Engineer: The surface this nanobody covers on CyaY, a bacterial iron-sulfur cluster assembly protein, is mostly one helix, with neighboring strands and a loop.

The target sequence is: MDDKEFSALAEAALARIEAALEAAEADIDFELAAGGVLEVEFADGSKIVVNRHGVAREIWVAARSGGFHFRWDGNVWRDTRDNAELMDKLSLLASQQAGAQLILR

The starting binder is: EVQVVESGGGLVQPGGSLRLSCAASGFSSSTPILIMGWYRQAPGNQHERVAIISSLGRTEYPDSVKGRFTISRDNAKNTGYLQMNSLKSEDTAVYYCATVLDNSRGYLKVYWGQGTQVTVSS

Modelled complex:
Amino acid sequence: MDDKEFSALAEAALARIEAALEAAEADIDFELAAGGVLEVEFADGSKIVVNRHGVAREIWVAARSGGFHFRWDGNVWRDTRDNAELMDKLSLLASQQAGAQLILR
Amino acid sequence: EVQVVESGGGLVQPGGSLRLSCAASGFSSSTPILIMGWYRQAPGNQHERVAIISSLGRTEYPDSVKGRFTISRDNAKNTGYLQMNSLKSEDTAVYYCATVLDNSRGYLKVYWGQGTQVTVSS
């Protein structure tokens, strides 16, 4: 995967996450900060941070429960440790921090 | 078949302006465009992202073009635009449009145009 392909796929992943957060109609604030870092803030003040790492060709997610790394498998973004799909993992992490079920699709 | 077609490139003097267009077609009207973006490559360089616009209308620019370039999109026409003002010789490159569709089940697919040449020269 070349640099421009990674960049476009990573930007699309951030855009999908943004659209899913907007559609969820939850009490969740999110903002795309400088450098393209997506910051999601929950009612309890905890955060999920989503960023790209160009050298690693990964999407990195920092949540209350820990850090997660995702790689492109040719079709979807997969967690490098347990192979979970990115939106599925984010749904679980966001549900934990929201204290309610959230489905990010 | 999904198609992405750029237009609007050309030769312009320093300080001039160009407007690039990116028309996307060949997919269901129910399939949203997650992002439209512009990337450029000058000879001997890596590709540089110069503008991104999301489905929510959020835009991003690198410092090299911020304040001079403006990305926009017309969702009814599935078309994106890059307004390039105050052009410099350093902006000379082939410009590529990226279109990413929101396919279900987490699938993403990037569609690239063929590229359009922008040359800034006196």

What does that surface offer?

Analyst: The target helix has a patch of alanines, A8, A12 and A15, flanked by charged E11, R16 and E18. Beside it lie the target's W72, N75 and V76. Numbering runs sequentially along each chain, without an antibody scheme. All structures and binding outcomes here are computed rather than measured.

Engineer: Binder L56, in CDR2, rests against target E18 and E22. True or false: L to W at position 56 would favor binding.

Analyst: False; it is predicted to disfavor binding, so leucine stays. Tryptophan touches target A15, E18 and A19 but leaves E22. Its rigid ring may fit this stretch less comfortably.

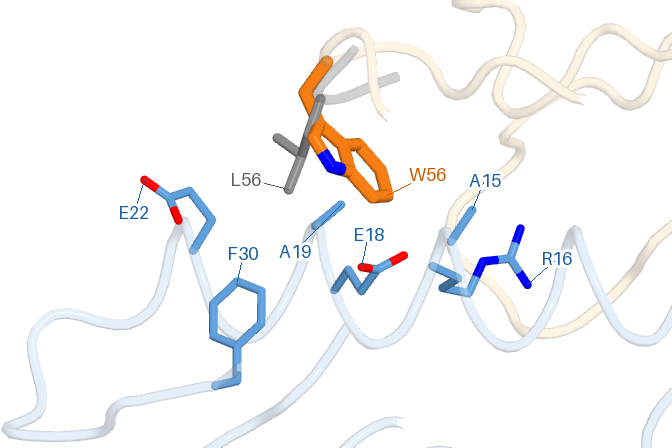
L to W at position 56, with the old side chain gray, the new one orange, and target residues including E18 and E22 blue. Throughout, dashed lines are the polar contacts of just the one model drawn; the text counts only contacts that most of the models share.

Engineer: Binder I52 touches target E11, while L108 in CDR3 meets target A12 and W72 and pairs backbones with N75. How would binding shift with I to E at position 52 and L to Y at position 108?

Analyst: It is predicted to weaken sharply, and neither is kept. The mutant has no reliable pose. Repulsion from target E11 is plausible, but the two substitutions cannot be separated here.

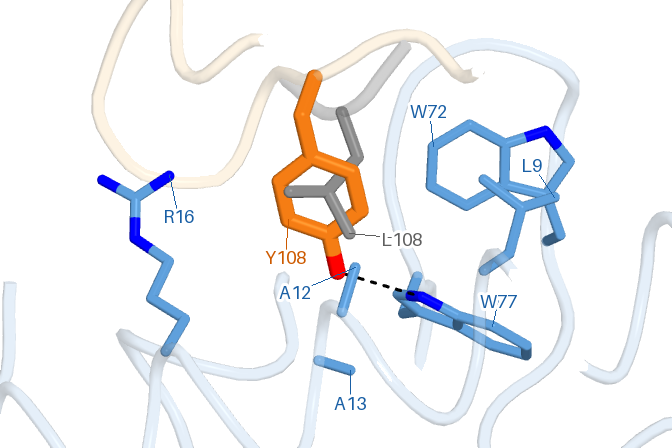
L to Y at position 108, near target A12, R16 and W72.

Engineer: Binder S55 grazes target A19, and the backbone of binder N103 hydrogen-bonds to target R16. Imagine S to I at position 55 with N to D at position 103. How would affinity compare?

Analyst: Predicted affinity is higher, so this becomes the parent sequence, the one we build on. I55 skims target A15 and A19, while D103 has no stable contact. These sparse contacts do not explain the gain.

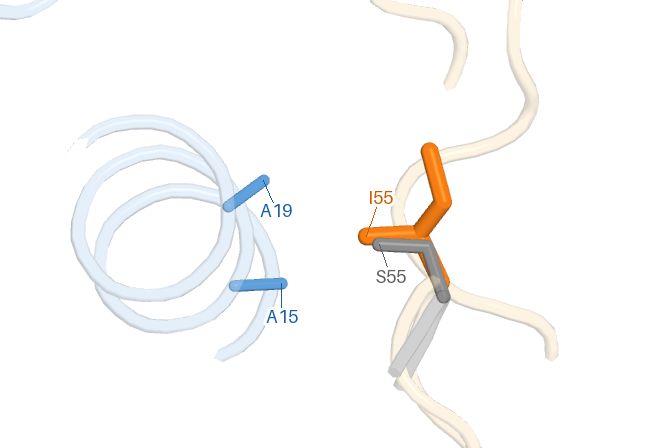
S to I at position 55, beside target A15 and A19.

Engineer: Would I to N at position 52, replacing the isoleucine against target E11, improve our hit?

Analyst: No, it is a lateral change in the predictions, so I52 stays. Asparagine hydrogen-bonds to target E11, perhaps offsetting the lost packing, while several other contacts rearrange.

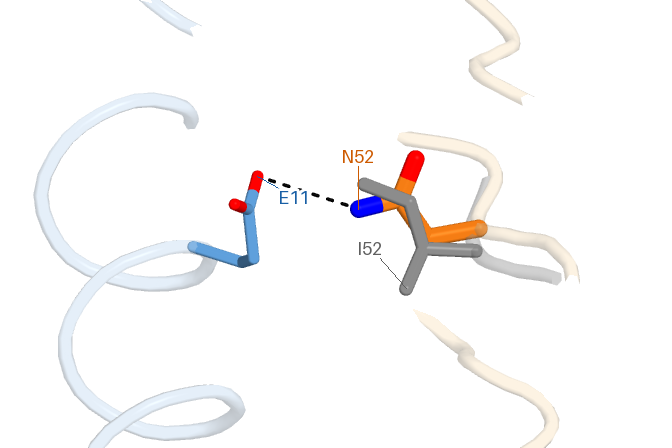
I to N at position 52, beside target E11.

Engineer: Binder E60 touches target L32 and sits near the like charge of E11. Does E to H at position 60 undermine what the parent sequence does well?

Analyst: No, predicted binding keeps pace, and the parent sequence stands. Histidine still meets target L32, though binder R58 loses that contact. Any relief from repulsion may be small or offset.

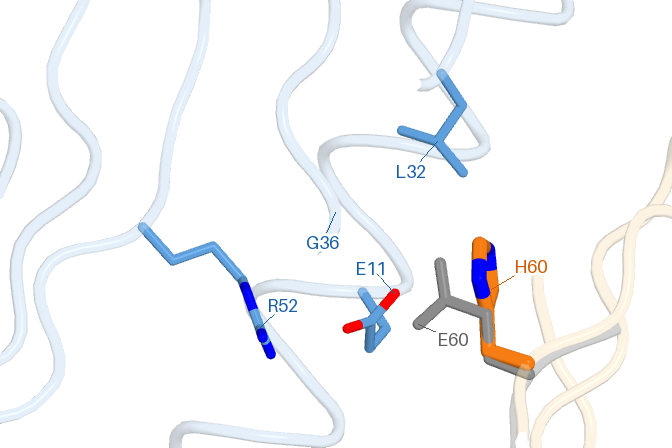
E to H at position 60, near target E11, L32 and R52.

Engineer: Binder S54 brushes target A15 and E18, and V110 in CDR3 lies against target E5, A8 and L9. True or false: S to N at position 54 with V to W at position 110 would favor binding.

Analyst: False; predicted binding is far weaker, and both are dropped. No dependable pose emerges. Tryptophan might crowd the helix, though the asparagine could also contribute.

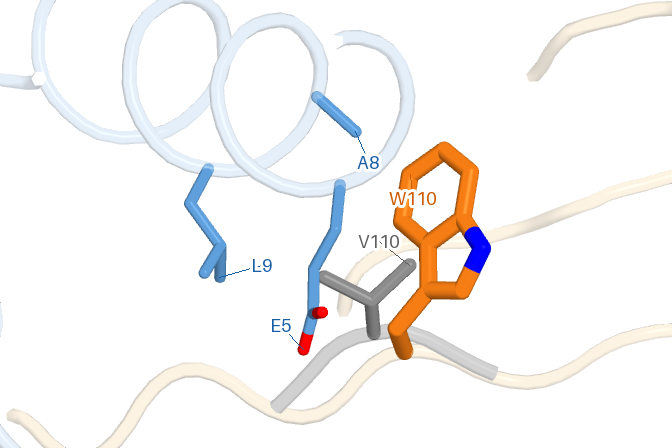
V to W at position 110, near target E5, A8 and L9.

Engineer: Binder E60 still sits by target E11 and L32, and binder L108 contacts target R16, W72 and N75. How would binding shift with E to G at position 60 and L to Y at position 108?

Analyst: It is predicted to strengthen, and both enter the parent sequence. Glycine makes no lasting contact. Tyrosine keeps the backbone bond to target N75 and spreads across L9, A12, A13, R16, W72, V76 and W77. Filling that groove may help, as may removing an acid near target E11. Tyrosine is evidently tolerated, which casts suspicion on glutamate at position 52 in the earlier pair.

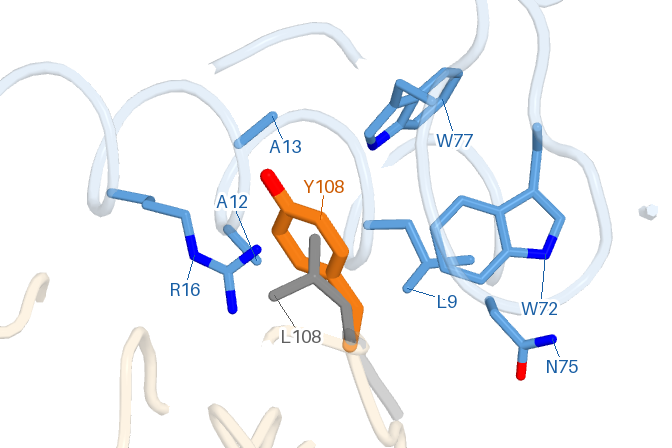
L to Y at position 108, among target L9, R16, W72 and W77.

Engineer: Binder Y108 fills that groove, and V110 touches target L9. Imagine Y to E at position 108 with V to L at position 110. How would affinity compare?

Analyst: Predicted affinity is comparable, so neither is adopted. Glutamate covers less of the groove but keeps the backbone pairing and hydrogen-bonds to target W77 and the A13 backbone. Leucine reaches target E5, A8 and L9. These additions may compensate for the missing ring.

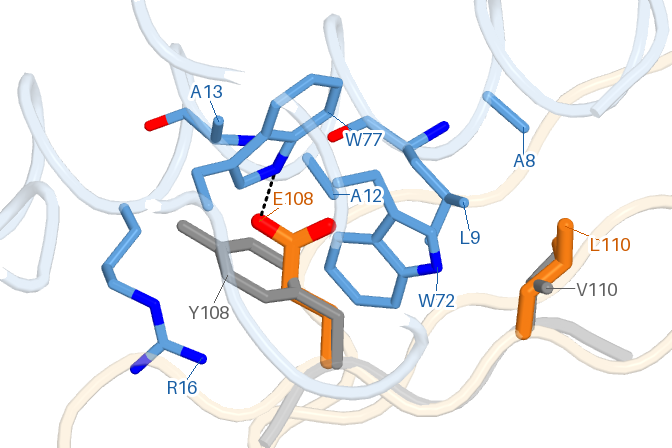
Y to E at position 108 and V to L at position 110, near target L9, A13 and W77.

Engineer: Binder Y107 leans on the target loop at N75 and V76. Would Y to S at position 107 improve our hit?

Analyst: No, it is a predicted setback, and tyrosine stays. Serine hydrogen-bonds to target N75 and, through its backbone, to R16. However, binder G106 loses its bond to target R16, and binder Y108 leaves target V76. The new bonds apparently cannot replace what is lost.

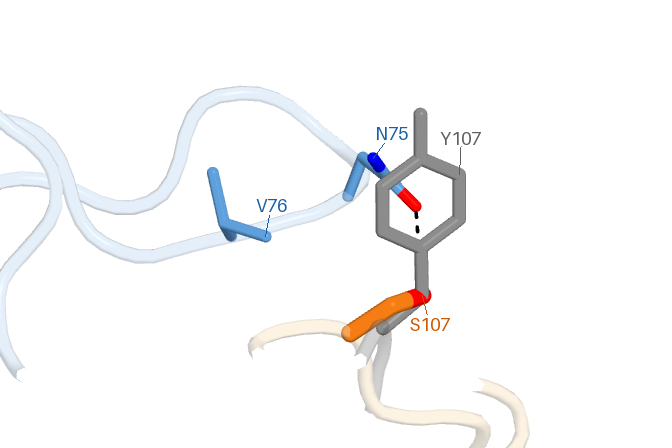
Y to S at position 107, beside target N75 and V76.

Engineer: Binder I55 skims target A15 and A19, while Y107 covers that loop. Does I to V at position 55 with Y to H at position 107 undermine the parent sequence?

Analyst: No, modelled binding holds level, and the parent sequence remains. Valine makes the same light contacts, and histidine rests on target N75 alone. A ring at position 107 may preserve packing that serine cannot.

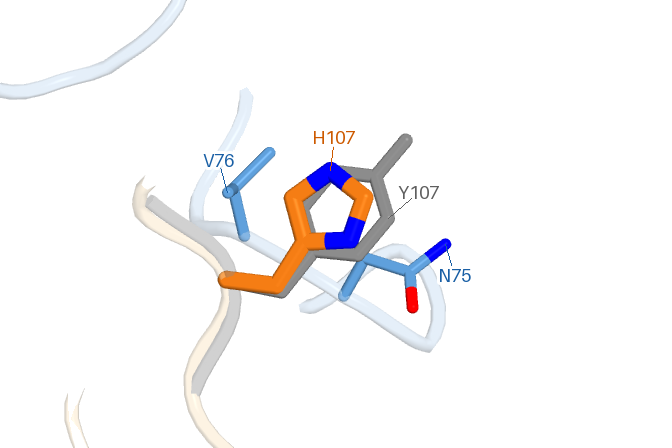
Y to H at position 107, beside target N75 and V76.

Engineer: Binder R58 in CDR2 forms a salt bridge with target E18 and touches L32, and binder Y108 occupies the groove. True or false: R to S at position 58 with Y to L at position 108 would favor binding.

Analyst: False; weaker binding is expected, so neither is kept. Serine offers target E18 only a hydrogen bond. Leucine keeps the backbone pairing, but its packing narrows to target L9, R16 and W72. Either loss could matter.

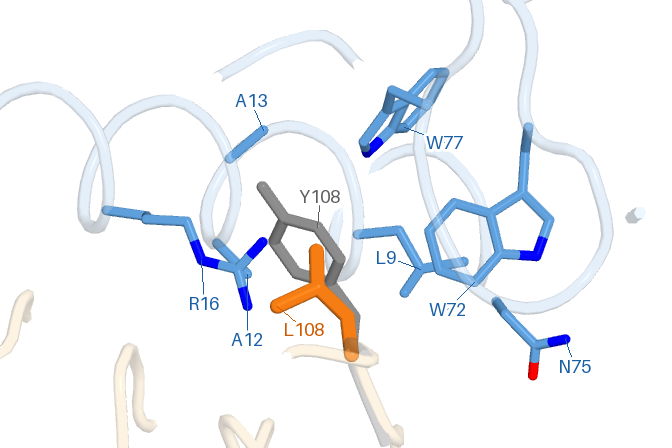
Y to L at position 108, near target L9, R16 and W72.

Engineer: Binder L56 lies against target E18 and A19, and V100 in CDR3 against target A8 and A12. How would binding shift with L to D at position 56 and V to G at position 100?

Analyst: It is predicted to weaken greatly, and both are discarded. The mutant cannot be placed with confidence. Aspartate may repel target E18, and glycine may leave a gap over the alanines.

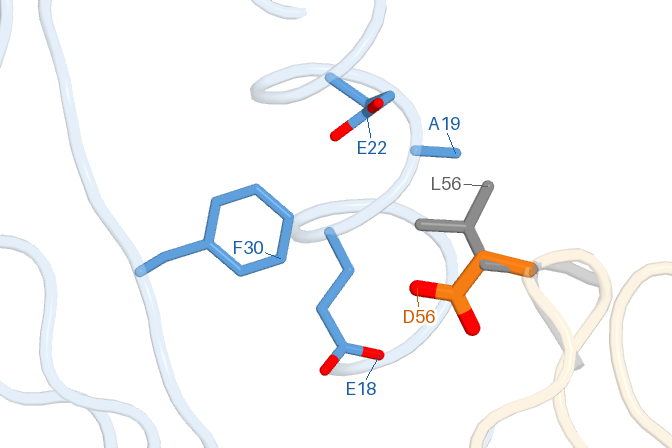
L to D at position 56, overlaid on the parent sequence's pose near target E18, A19 and E22.

Engineer: Binder I35 in CDR1 touches target E11 and A12, and binder R58 meets target E18 and L32. Imagine I to K at position 35 with R to Y at position 58. How would affinity compare?

Analyst: Predicted affinity is much lower, so the parent sequence stands. With no trustworthy pose, I can only suggest that burying lysine's charge, losing the salt bridge, or both are costly.

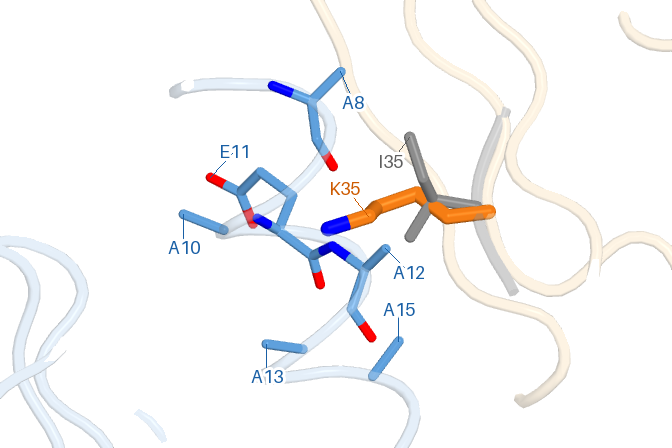
I to K at position 35, overlaid on the parent sequence's pose near target A8, E11 and A12.

Engineer: Binder L34 in CDR1 contacts target A12 and R16, and L56 contacts target E18 and A19. Would L to F at position 34 with L to D at position 56 improve our hit?

Analyst: No, it is a large predicted setback, and neither stays. The pose is again uncertain. Both mutants with aspartate here fare badly, which fits repulsion from target E18, but each carries another substitution.

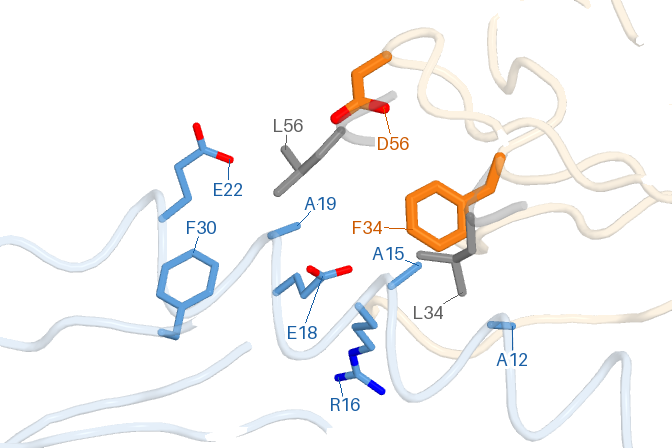
L to F at position 34 and L to D at position 56, near target A12, R16 and E18.

Engineer: Binder D102 in CDR3 forms a salt bridge with target R16. Does D to L at position 102 undermine the parent sequence?

Analyst: No, it builds on it, with stronger predicted binding, and leucine is carried forward. It now lies against target R16. Arginine has a hydrocarbon stem, and covering it may be worth more than a salt bridge that competes with water.

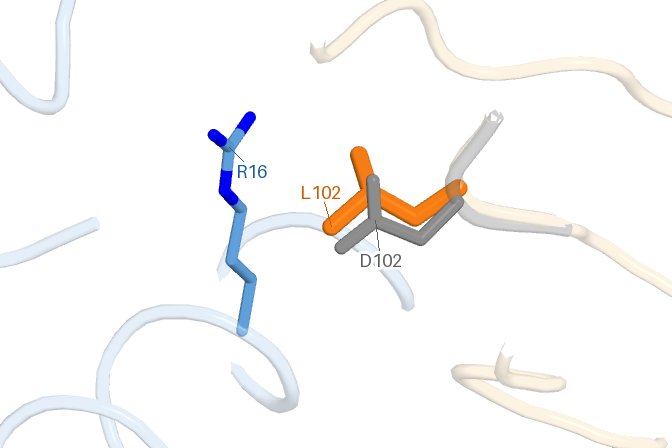
D to L at position 102, beside target R16.

Engineer: Binder Y108 sits in the groove, now hydrogen-bonded to target R16, and V110 touches target L9. True or false: Y to L at position 108 with V to L at position 110 would favor binding.

Analyst: False; predicted binding is about the same, so neither is adopted. L108 retains only target A12, W72 and the N75 backbone bond, while L110 adds target E5 and A8. One position's gain may balance the other's loss.

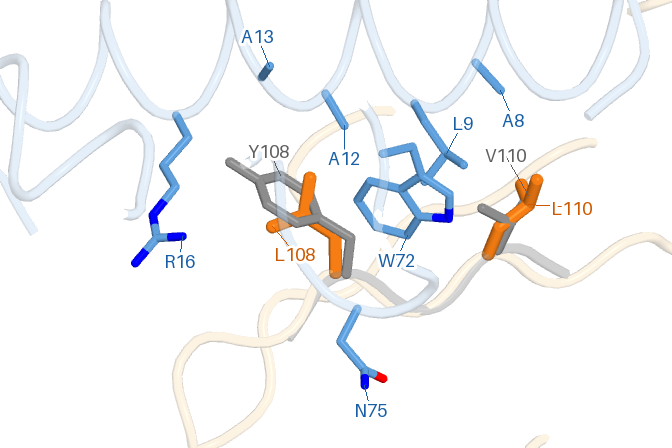
Y to L at position 108 and V to L at position 110, near target A8, L9 and W72.

Engineer: Binder V100 sits on target A8 and A12. How would binding shift with V to F at position 100?

Analyst: It is expected to weaken sharply, so valine stays. Phenylalanine meets the same alanines, but framework Y39 loses its hold on target K4 and S7, including a hydrogen bond. Despite new contacts elsewhere with target A15 and F30, the ring probably wedges part of the binder off the helix.

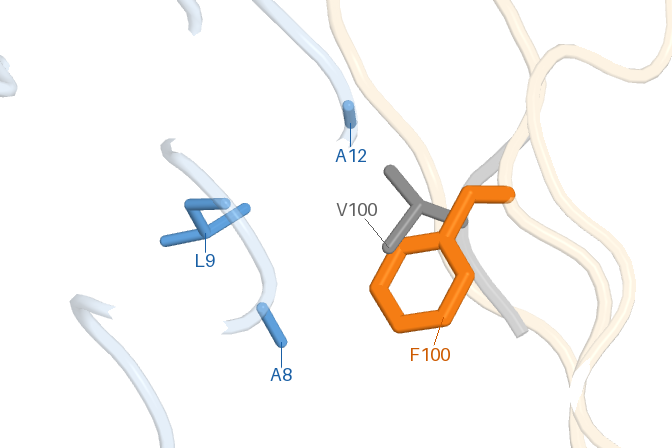
V to F at position 100, near target A8, L9 and A12.

Engineer: Binder I35 meets target E11 and A12, and L56 meets target E18 and A19. Imagine I to M at position 35 with L to R at position 56. How would affinity compare?

Analyst: Computed affinity is roughly unchanged, and the parent sequence is retained. Methionine adds target A8, and arginine adds target F30 and a salt bridge with E22. Binder I52 loses target E11, which may offset those gains.

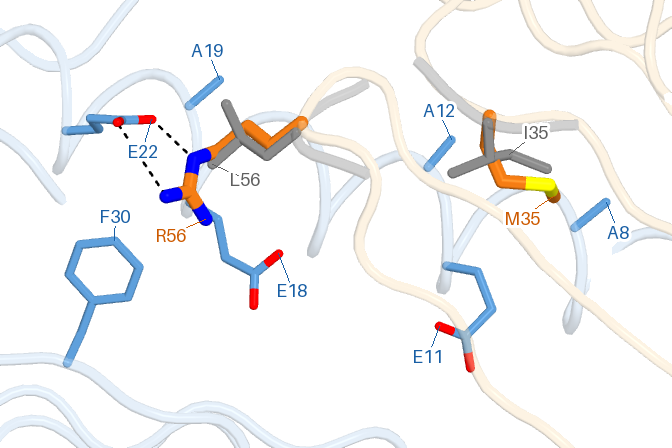
I to M at position 35 and L to R at position 56, near target A8, E11, E22 and F30.

Engineer: Binder I55 lightly touches target A15 and A19, and L102 rests on target R16. Would I to M at position 55 with L to Y at position 102 improve our hit?

Analyst: No, the prediction is a setback, and neither is kept. Methionine settles against target A19, while tyrosine both touches and hydrogen-bonds to target R16. The contacts do not account for the decline.

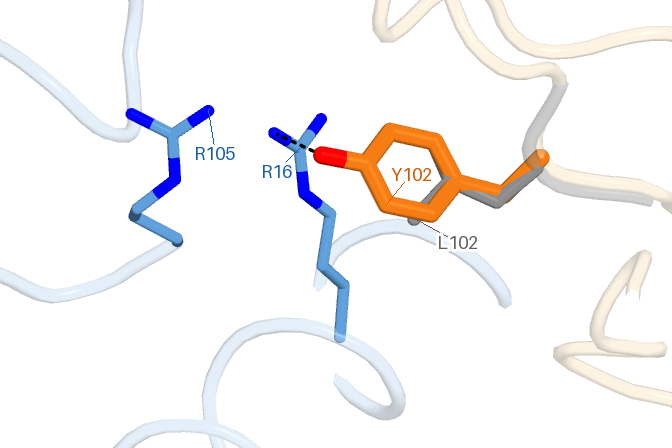
L to Y at position 102, near target R16 and R105.

Engineer: Which design comes out best?

Analyst: The one carrying S to I at position 55, E to G at position 60, D to L at position 102, N to D at position 103 and L to Y at position 108. Its predicted binding is far better than the starting binder's, and its interface is confidently modelled.

Its sequence is: EVQVVESGGGLVQPGGSLRLSCAASGFSSSTPILIMGWYRQAPGNQHERVAIISILGRTGYPDSVKGRFTISRDNAKNTGYLQMNSLKSEDTAVYYCATVLLDSRGYYKVYWGQGTQVTVSS

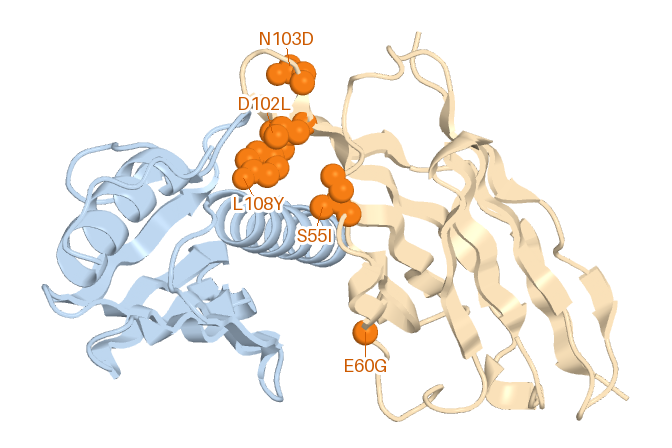
The whole final complex, with the target pale blue, the binder pale orange, and side chains that differ from the start as orange spheres.

Engineer: What does this target want from a binder?

Analyst: The predictions favor aliphatic side chains over the target's alanine patch, supplied by binder L34, I35 and V100, with framework Y39, H47 and W112 holding the start of the helix. Binder R49 and R58 pair with target E11 and E18, whereas target R16 is better served by leucine than by aspartate at position 102.

They also favor a ring at position 107 against the target loop. Position 108 pairs backbones with target N75, and tyrosine there fills the groove most fully, though leucine or glutamate keeps pace alongside L110.

The clearest things to avoid are phenylalanine at position 100, tryptophan at 56 and serine at 107. Acids at 52 or 56, lysine at 35, tryptophan at 110 and loss of binder R58 also look unfavorable, but that evidence comes only from paired substitutions.